User: My target is flavoredoxin from Atribacterota, and my binder is a 67-residue minibinder.

Target sequence: MSLNQDFWKKALTESYAAIEKLTGVFLVTQGKERKPNIMTIGWMQGGIIWGRPIISVLVRPSRFSYIHIEENPFFTVCVPTENMKKEINWCGSASGATVDKFKSTAFTPIYNENFSVPVIKECPIYFECRIVQKTKVIETNFIPEIIHEYYSSGDFHSVYYGEIVRVKI

Starting binder: MMTIEELQERLKTVDKLSYDEAVSLNEAAIRITAERGLTIKEPDGPILIDIVDRLAERIIELAGPQF

Modelled complex:
Amino acid sequence: MSLNQDFWKKALTESYAAIEKLTGVFLVTQGKERKPNIMTIGWMQGGIIWGRPIISVLVRPSRFSYIHIEENPFFTVCVPTENMKKEINWCGSASGATVDKFKSTAFTPIYNENFSVPVIKECPIYFECRIVQKTKVIETNFIPEIIHEYYSSGDFHSVYYGEIVRVKI
Amino acid sequence: MMTIEELQERLKTVDKLSYDEAVSLNEAAIRITAERGLTIKEPDGPILIDIVDRLAERIIELAGPQF
């Protein structure tokens, strides 16, 4: 399986457009012996790190997806279409601990060959990522403004660096 | 506690809800959806999902996305 240089860059551009227009994209995770989960994210980066095409995503420990991504070092990022605004809001508001996100959205999970986390069939653009590094943001390394705006109650993000191993566009 | 009708009534003045009120109503709508096993595309689902959508927009208006 090879990753075409032009395809993953174009797909990242579409993901940034979706974040701008719809406030997010879908992060899909599936922990050991669990049903897959969907969480809306608006904070992600894409680029070249360690000579690899990387997507970094941030997940708060308080989110249900945190358990999933800690148990299984793979994730997918699925780019919504413009008619999916309600699904973006739903997956950003509802906890997977309370509702089954694939069931409640009626999205179809598709497991591609040799990958343990599904993509969303209804999303034409997606990334399949293997985590190669993780870290946690460190309180004392922030300027105080960011702590005040996003971390006044703690819950500091873990940051997951996923190598893009497959992309569809 | 909350019914769909009560949620719809509160949403008539969604632009006047405080952040805490919008979050509380949003959680109630999500709980009803979970308890009834609804999808966002089935008959009663669109009503509840419209409620969640409007409340999410209010929450974002007041505090921005907090991902």

What is the site like?

Expert: It centers on a largely helical stretch of the target from Lys85 to Ala94, with charged, polar and aromatic side chains. Around it lie Thr98, the segment from Lys103 to Ala106, Thr23 and a strand beginning at Thr40. All structures and outcomes here are computed rather than measured, so experiments could tell a different story.

User: What does changing the binder's glutamate 57 to aspartate do?

Expert: Predicted affinity is much higher, and this mutant becomes the current lead. The starting binder cannot be placed reliably on the target. Now Asp57, in helix 3, forms a salt bridge with target Lys85 and a hydrogen bond to target Asn89. The charge is unchanged, so the shorter side chain probably positions its carboxylate better.

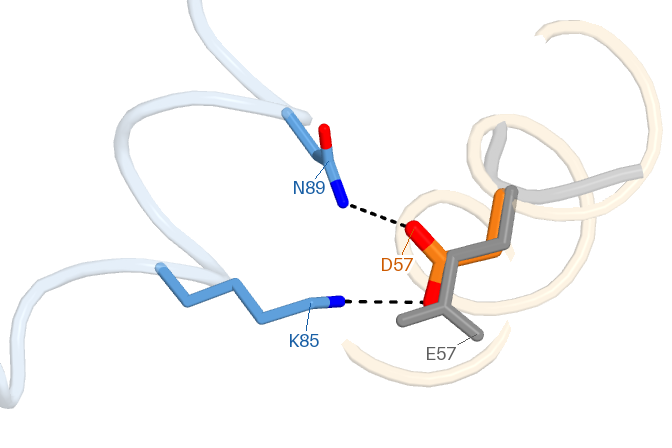
Glutamate 57 to aspartate, with the old side chain gray, the new one orange, and target Lys85 and Asn89 blue. Here and below, any dashes link polar atoms that lie close in one sampled model; the description keeps to bonds found in a majority of the models.

User: On that lead, what about alanine 34 to arginine with aspartate 53 to serine?

Expert: Predicted affinity is about the same, so the lead stays. In helix 2, Arg34 rests against target Thr98 as alanine does. In helix 3, Ser53 gives up the salt bridge to target Lys85 but still touches Lys86 and hydrogen-bonds to Asn89, now through its backbone too. Contacts also shift at the binder's tail, so gains and losses may cancel.

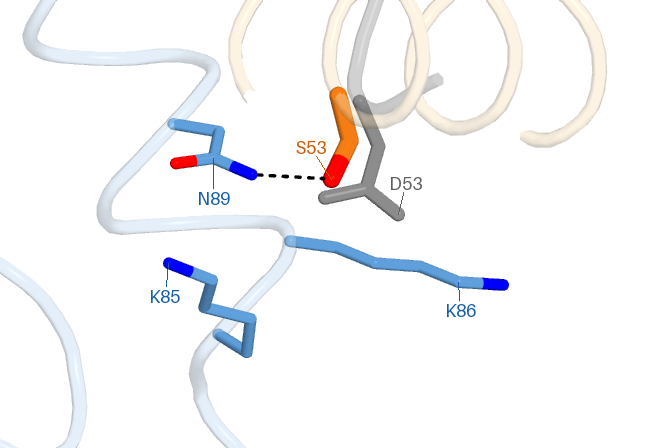
Aspartate 53 to serine, beside target Lys85, Lys86 and Asn89.

User: And alanine 34 to methionine with aspartate 53 to lysine?

Expert: This pair is expected to hurt badly, leaving no dependable binding arrangement. Lysine would put a positive charge beside target Lys85 and Lys86, where aspartate supplies a negative one. Repulsion is plausible, though the methionine may contribute.

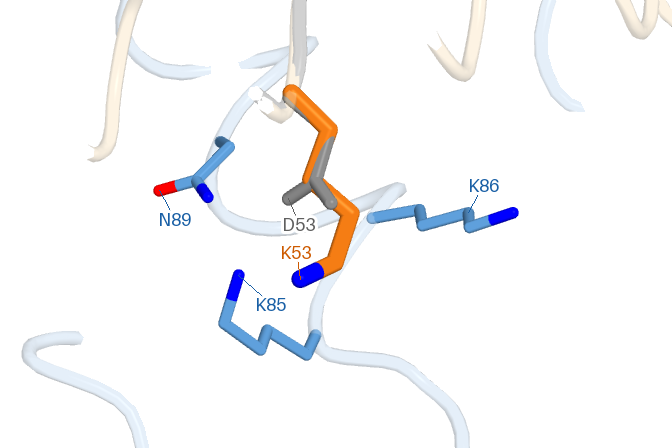
Aspartate 53 to lysine, overlaid on the lead's pose near target Lys85, Lys86 and Asn89.

User: What about aspartate 53 to alanine alone?

Expert: The mutant is predicted to bind worse. Alanine still touches target Lys86 and Asn89, with a backbone hydrogen bond to the latter, but the side chain's salt bridge and hydrogen bond are gone. That suggests a polar group is useful here.

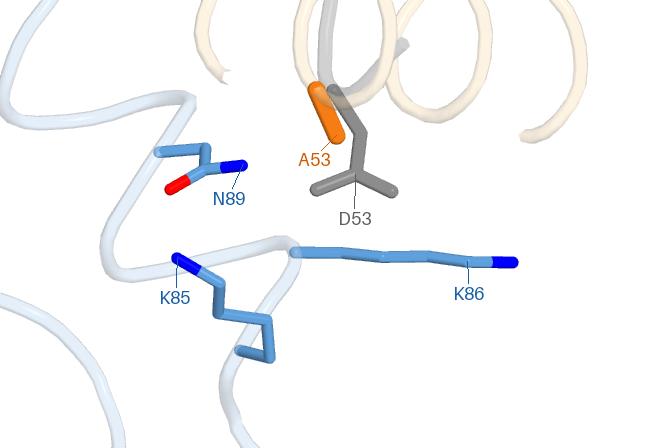
Aspartate 53 to alanine, with target Lys85, Lys86 and Asn89.

User: How about asparagine 26 to histidine with alanine 56 to leucine?

Expert: Predicted affinity is far lower, and the binder's placement becomes uncertain. In the lead, Asn26 in helix 2 grazes target Ser93, while Ala56 in helix 3 sits against target Asn89. Either larger side chain might crowd the target's helix.

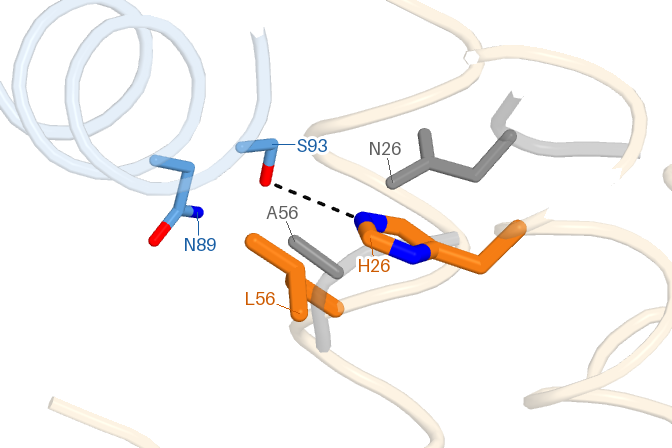
Alanine 56 to leucine and asparagine 26 to histidine, near target Asn89 and Ser93.

User: What happens with valine 52 to isoleucine?

Expert: It is expected to reduce affinity sharply. The binder's Val52, in helix 3, lies against target Trp90, and with isoleucine no convincing complex emerges. Both residues are hydrophobic and branched, so the likely problem is too little room for an extra carbon.

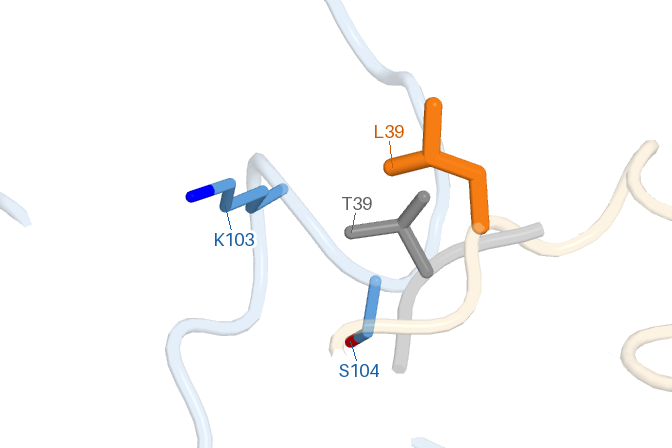
Valine 52 to isoleucine, beside target Asn89, Trp90 and Ser93.

User: And isoleucine 30 to arginine with leucine 38 to isoleucine?

Expert: This mutant is predicted to bind much worse, with no settled position. The lead's Ile30, in helix 2, covers target Ser93 and Ala94, while its loop residue Leu38 only brushes target Ser104. A long, charged arginine may fit poorly against those small residues, but its effect is not isolated.

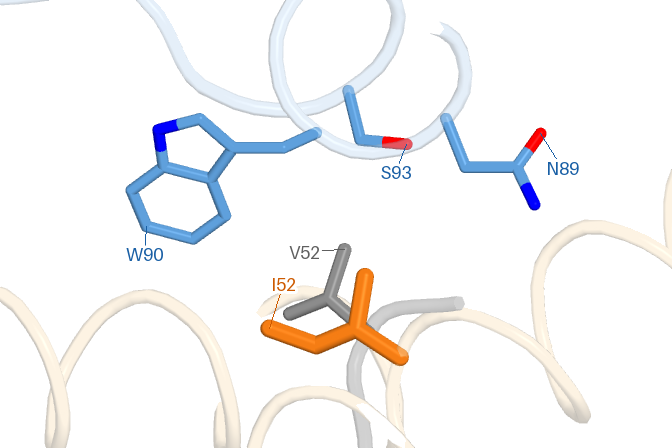
Isoleucine 30 to arginine, among target Trp90, Ser93, Ala94 and Thr98.

User: What about threonine 39 to leucine with aspartate 57 to tyrosine?

Expert: Together they are expected to hurt greatly, and the complex becomes unreliable. The lead's loop residue Thr39 leans on target Lys103, a fit leucine could disturb. Tyrosine also removes the charge that pairs with target Lys85. Either could be responsible.

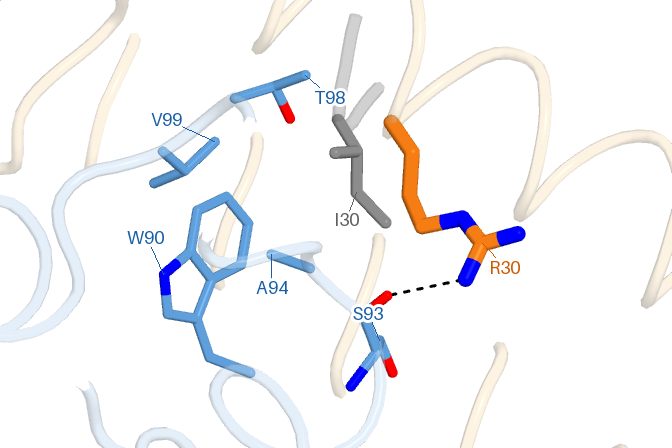
Threonine 39 to leucine, near target Lys103 and Ser104.

User: How does aspartate 57 to glycine with phenylalanine 67 to serine fare?

Expert: Predicted affinity is much lower, without a clear binding mode. Glycine has no side chain to offer target Lys85 or Asn89 and tends to destabilize helices. Serine removes the binder's terminal ring, which nestles among target Thr23, Thr40, Asn89 and Gly92. Both losses may matter.

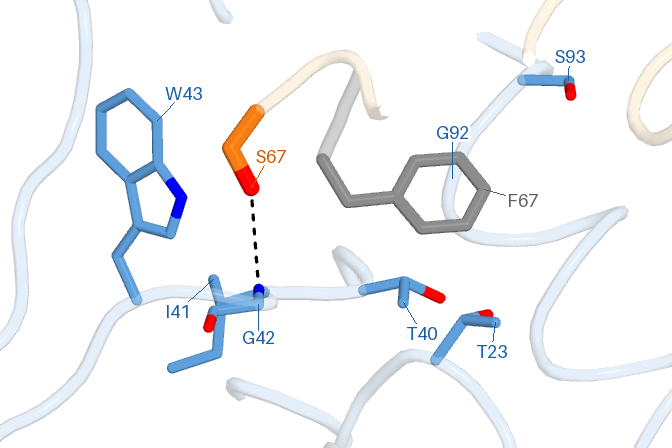
Phenylalanine 67 to serine, with target Thr23, Thr40, Trp43 and Gly92.

User: And alanine 34 to methionine with glutamine 66 to valine?

Expert: The pair is expected to reduce affinity greatly, and no trustworthy placement remains. The lead's Ala34 meets target Thr98, and its tail residue Gln66 hardly reaches target Arg63. Bulk at position 34 is an incomplete explanation, since the mutant with arginine there holds level. The contacts leave the cause open.

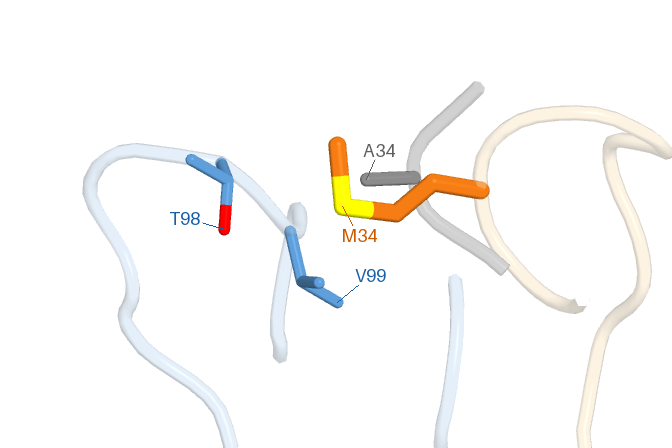
Alanine 34 to methionine, beside target Thr98 and Val99.

User: What does threonine 39 to lysine do?

Expert: It is predicted to bind far worse, with its position unresolved. Threonine lies against target Lys103, so lysine could bring like charges together. The loop may also simply need a compact residue, which would fit the earlier leucine mutant too.

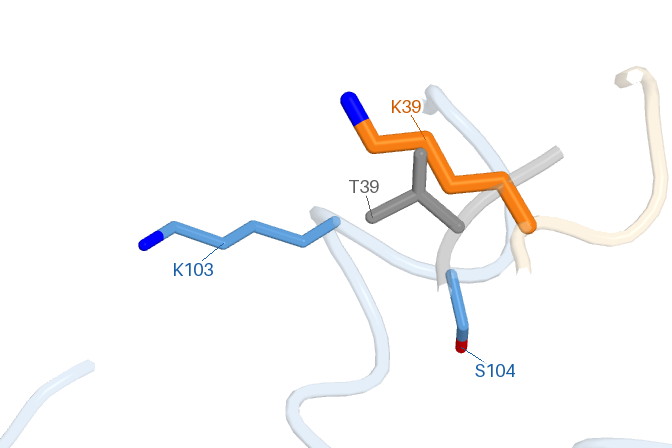
Threonine 39 to lysine, near target Lys103 and Ser104.

User: What about isoleucine 30 to tryptophan with glutamine 66 to glutamate?

Expert: Predicted affinity is far lower, and the binder has no well-defined seat. Tryptophan may be too bulky for isoleucine's place over target Ser93 and Ala94, though the new charge on the binder's tail could also play a part.

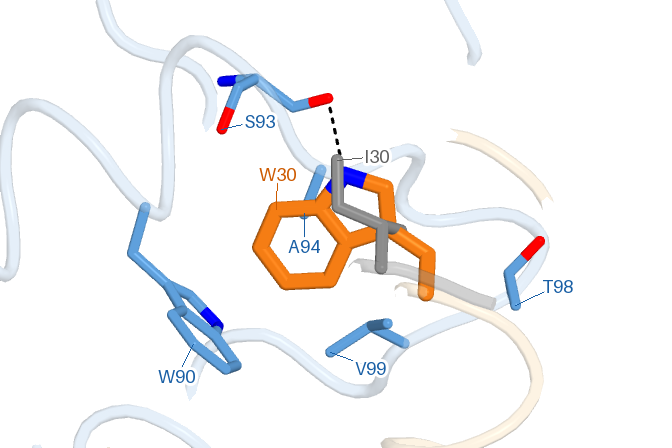
Isoleucine 30 to tryptophan, among target Trp90, Ser93, Ala94 and Thr98.

User: And alanine 56 to asparagine with phenylalanine 67 to lysine?

Expert: These are expected to hurt severely, leaving the bound arrangement in doubt. Asparagine adds bulk against target Asn89, while lysine replaces the ring beside target Thr40 and Gly92 with a flexible, charged chain. Either might spoil the packing.

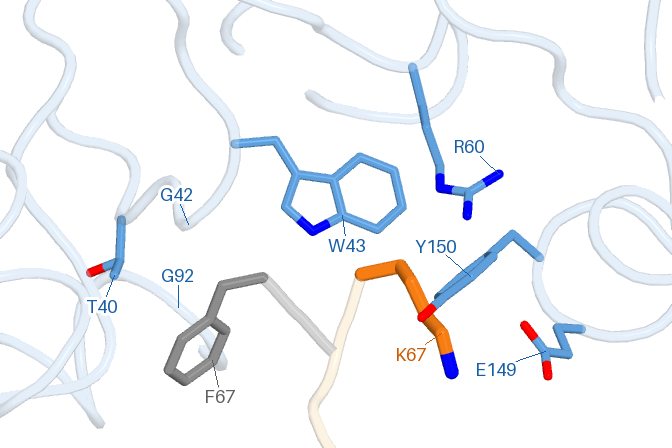
Phenylalanine 67 to lysine, with target Thr40, Trp43, Arg60, Gly92 and Glu149.

User: How about isoleucine 30 to valine?

Expert: Predicted affinity is lower. Valine keeps the contacts with target Ser93 and Ala94 and adds one with Trp90, so the contacts alone do not explain the drop.

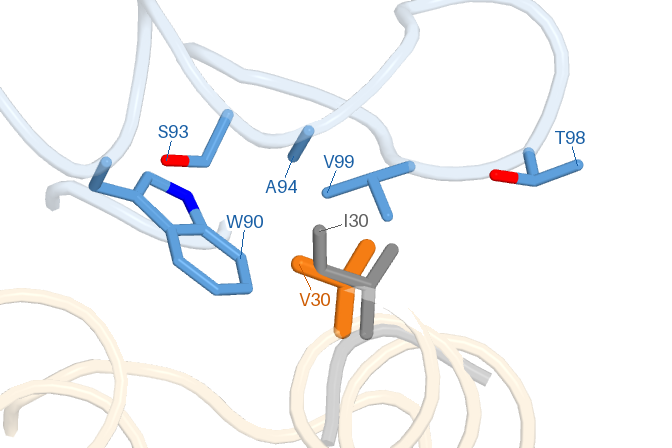
Isoleucine 30 to valine, beside target Trp90, Ser93 and Ala94.

User: What about isoleucine 30 to tyrosine with valine 52 to lysine?

Expert: The mutant is predicted to bind much worse and cannot be placed with confidence. Tyrosine may crowd target Ser93 and Ala94, and lysine could bury a charge where valine meets target Trp90. Their effects cannot be separated.

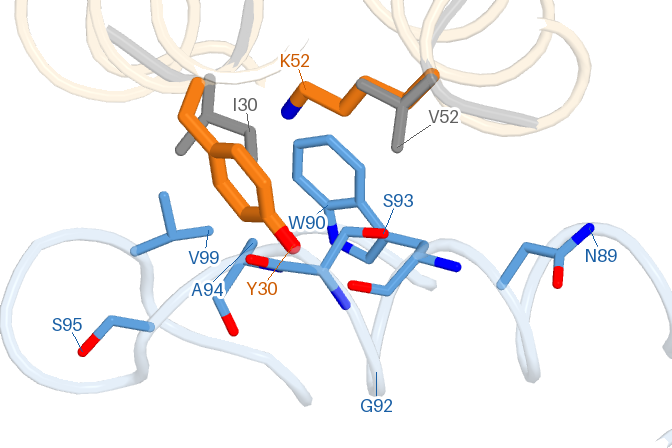
Isoleucine 30 to tyrosine and valine 52 to lysine, overlaid on the lead's pose near target Trp90, Ser93 and Ala94.

User: And isoleucine 30 to methionine?

Expert: This substitution is expected to reduce affinity. Like valine, methionine touches target Trp90 as well as Ser93 and Ala94. Being hydrophobic is apparently not enough, and isoleucine's particular shape may matter.

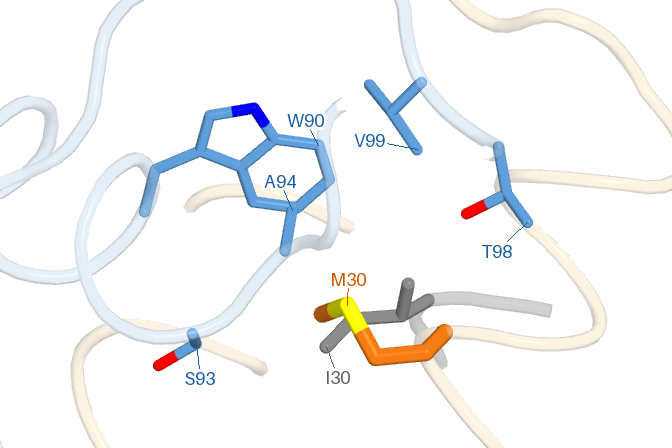
Isoleucine 30 to methionine, beside target Trp90, Ser93 and Ala94.

User: What happens with proline 46 to aspartate and phenylalanine 67 to tyrosine?

Expert: They are expected to enhance affinity greatly, and both join Asp57 in the current lead. Proline, in helix 3, has no lasting target contact, whereas Asp46 forms a salt bridge with target Lys86. The binder's Tyr67 keeps a ring against target Thr40 and Gly92, reaches Ile41, and hydrogen-bonds to Thr23 and Asn89. A hydroxyl seems well suited to this partly polar spot, but either substitution could drive the gain.

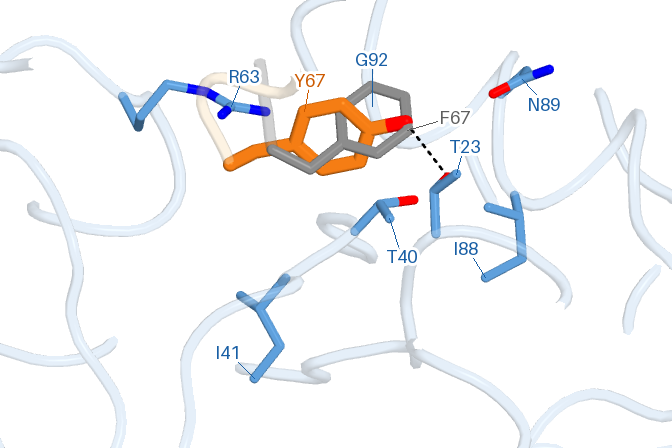
Phenylalanine 67 to tyrosine, among target Thr23, Thr40, Ile41, Asn89 and Gly92.

User: From there, what about aspartate 46 to serine with isoleucine 59 to arginine?

Expert: This mutant is predicted to bind better and becomes the current lead. Ser46 loses the salt bridge to target Lys86, but Arg59 in helix 3 hydrogen-bonds to target Ser93, where isoleucine has no steady partner. The binder's Asn26 also gains a hydrogen bond to that serine's backbone, and its Ile30 trades target Ser93 for Thr98. The new contacts may outweigh the lost bridge, though neither substitution is tested alone.

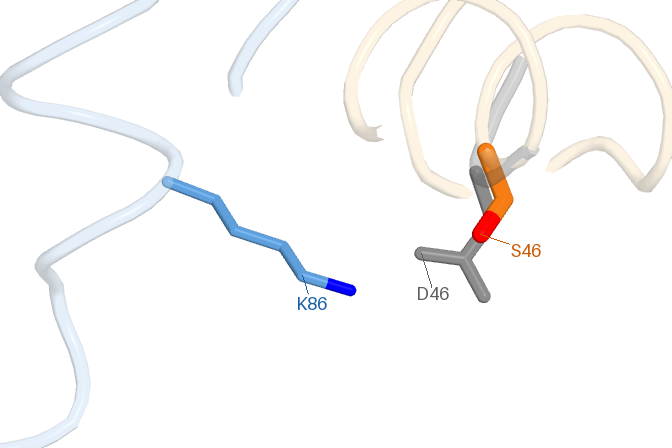
Aspartate 46 to serine, with target Lys86.

User: And isoleucine 30 to leucine?

Expert: It is expected to hurt, so isoleucine stays. Leucine retains the contacts with target Trp90 and Ala94 but loses Thr98. The two side chains are the same size, which points to branching as the likely difference.

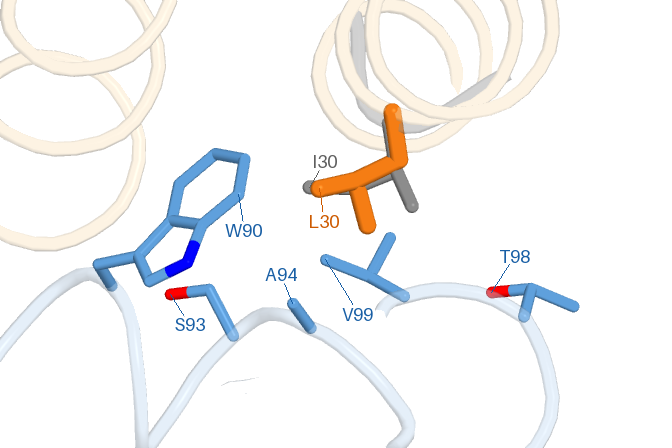
Isoleucine 30 to leucine, among target Trp90, Ala94 and Thr98.

User: Which design ranks highest overall?

Expert: The current lead, which is predicted to bind far better than the start and has a confidently modelled interface. Its net substitutions are proline 46 to serine, glutamate 57 to aspartate, isoleucine 59 to arginine and phenylalanine 67 to tyrosine.

Its sequence: MMTIEELQERLKTVDKLSYDEAVSLNEAAIRITAERGLTIKEPDGSILIDIVDRLADRRIELAGPQY

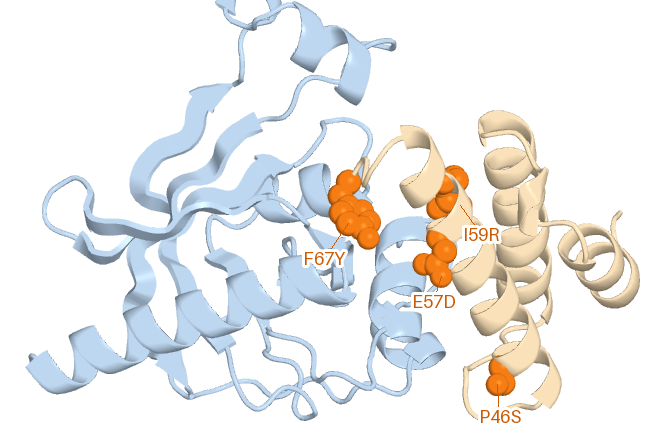
The whole complex, with the target pale blue, the binder pale orange and side chains that differ from the start as orange spheres.

User: So what does this target want from a binder?

Expert: The predictions favor short acidic side chains along helix 3. The binder's Asp53 and Asp57 engage target Lys85 and Asn89, and its Asp50 pairs with target Lys86. Length matters at position 57, where aspartate far outranks glutamate.

They also favor closely fitted hydrophobic residues around target Trp90, especially the binder's Ile30 and Val52, with compact Ala56 and Thr39 facing target Asn89 and Lys103. Tyrosine at binder position 67, reaching target Thr23, and arginine at 59, reaching target Ser93, look favorable, though both come from paired substitutions. Binder position 46 need not touch the target.

The predictions argue against lysine facing the target's lysines, extra bulk at binder positions 52 and 56, and losing the ring at 67, although only the cases at 39 and 52 are isolated. At positions 30 and 52, even conservative substitutions lower predicted affinity.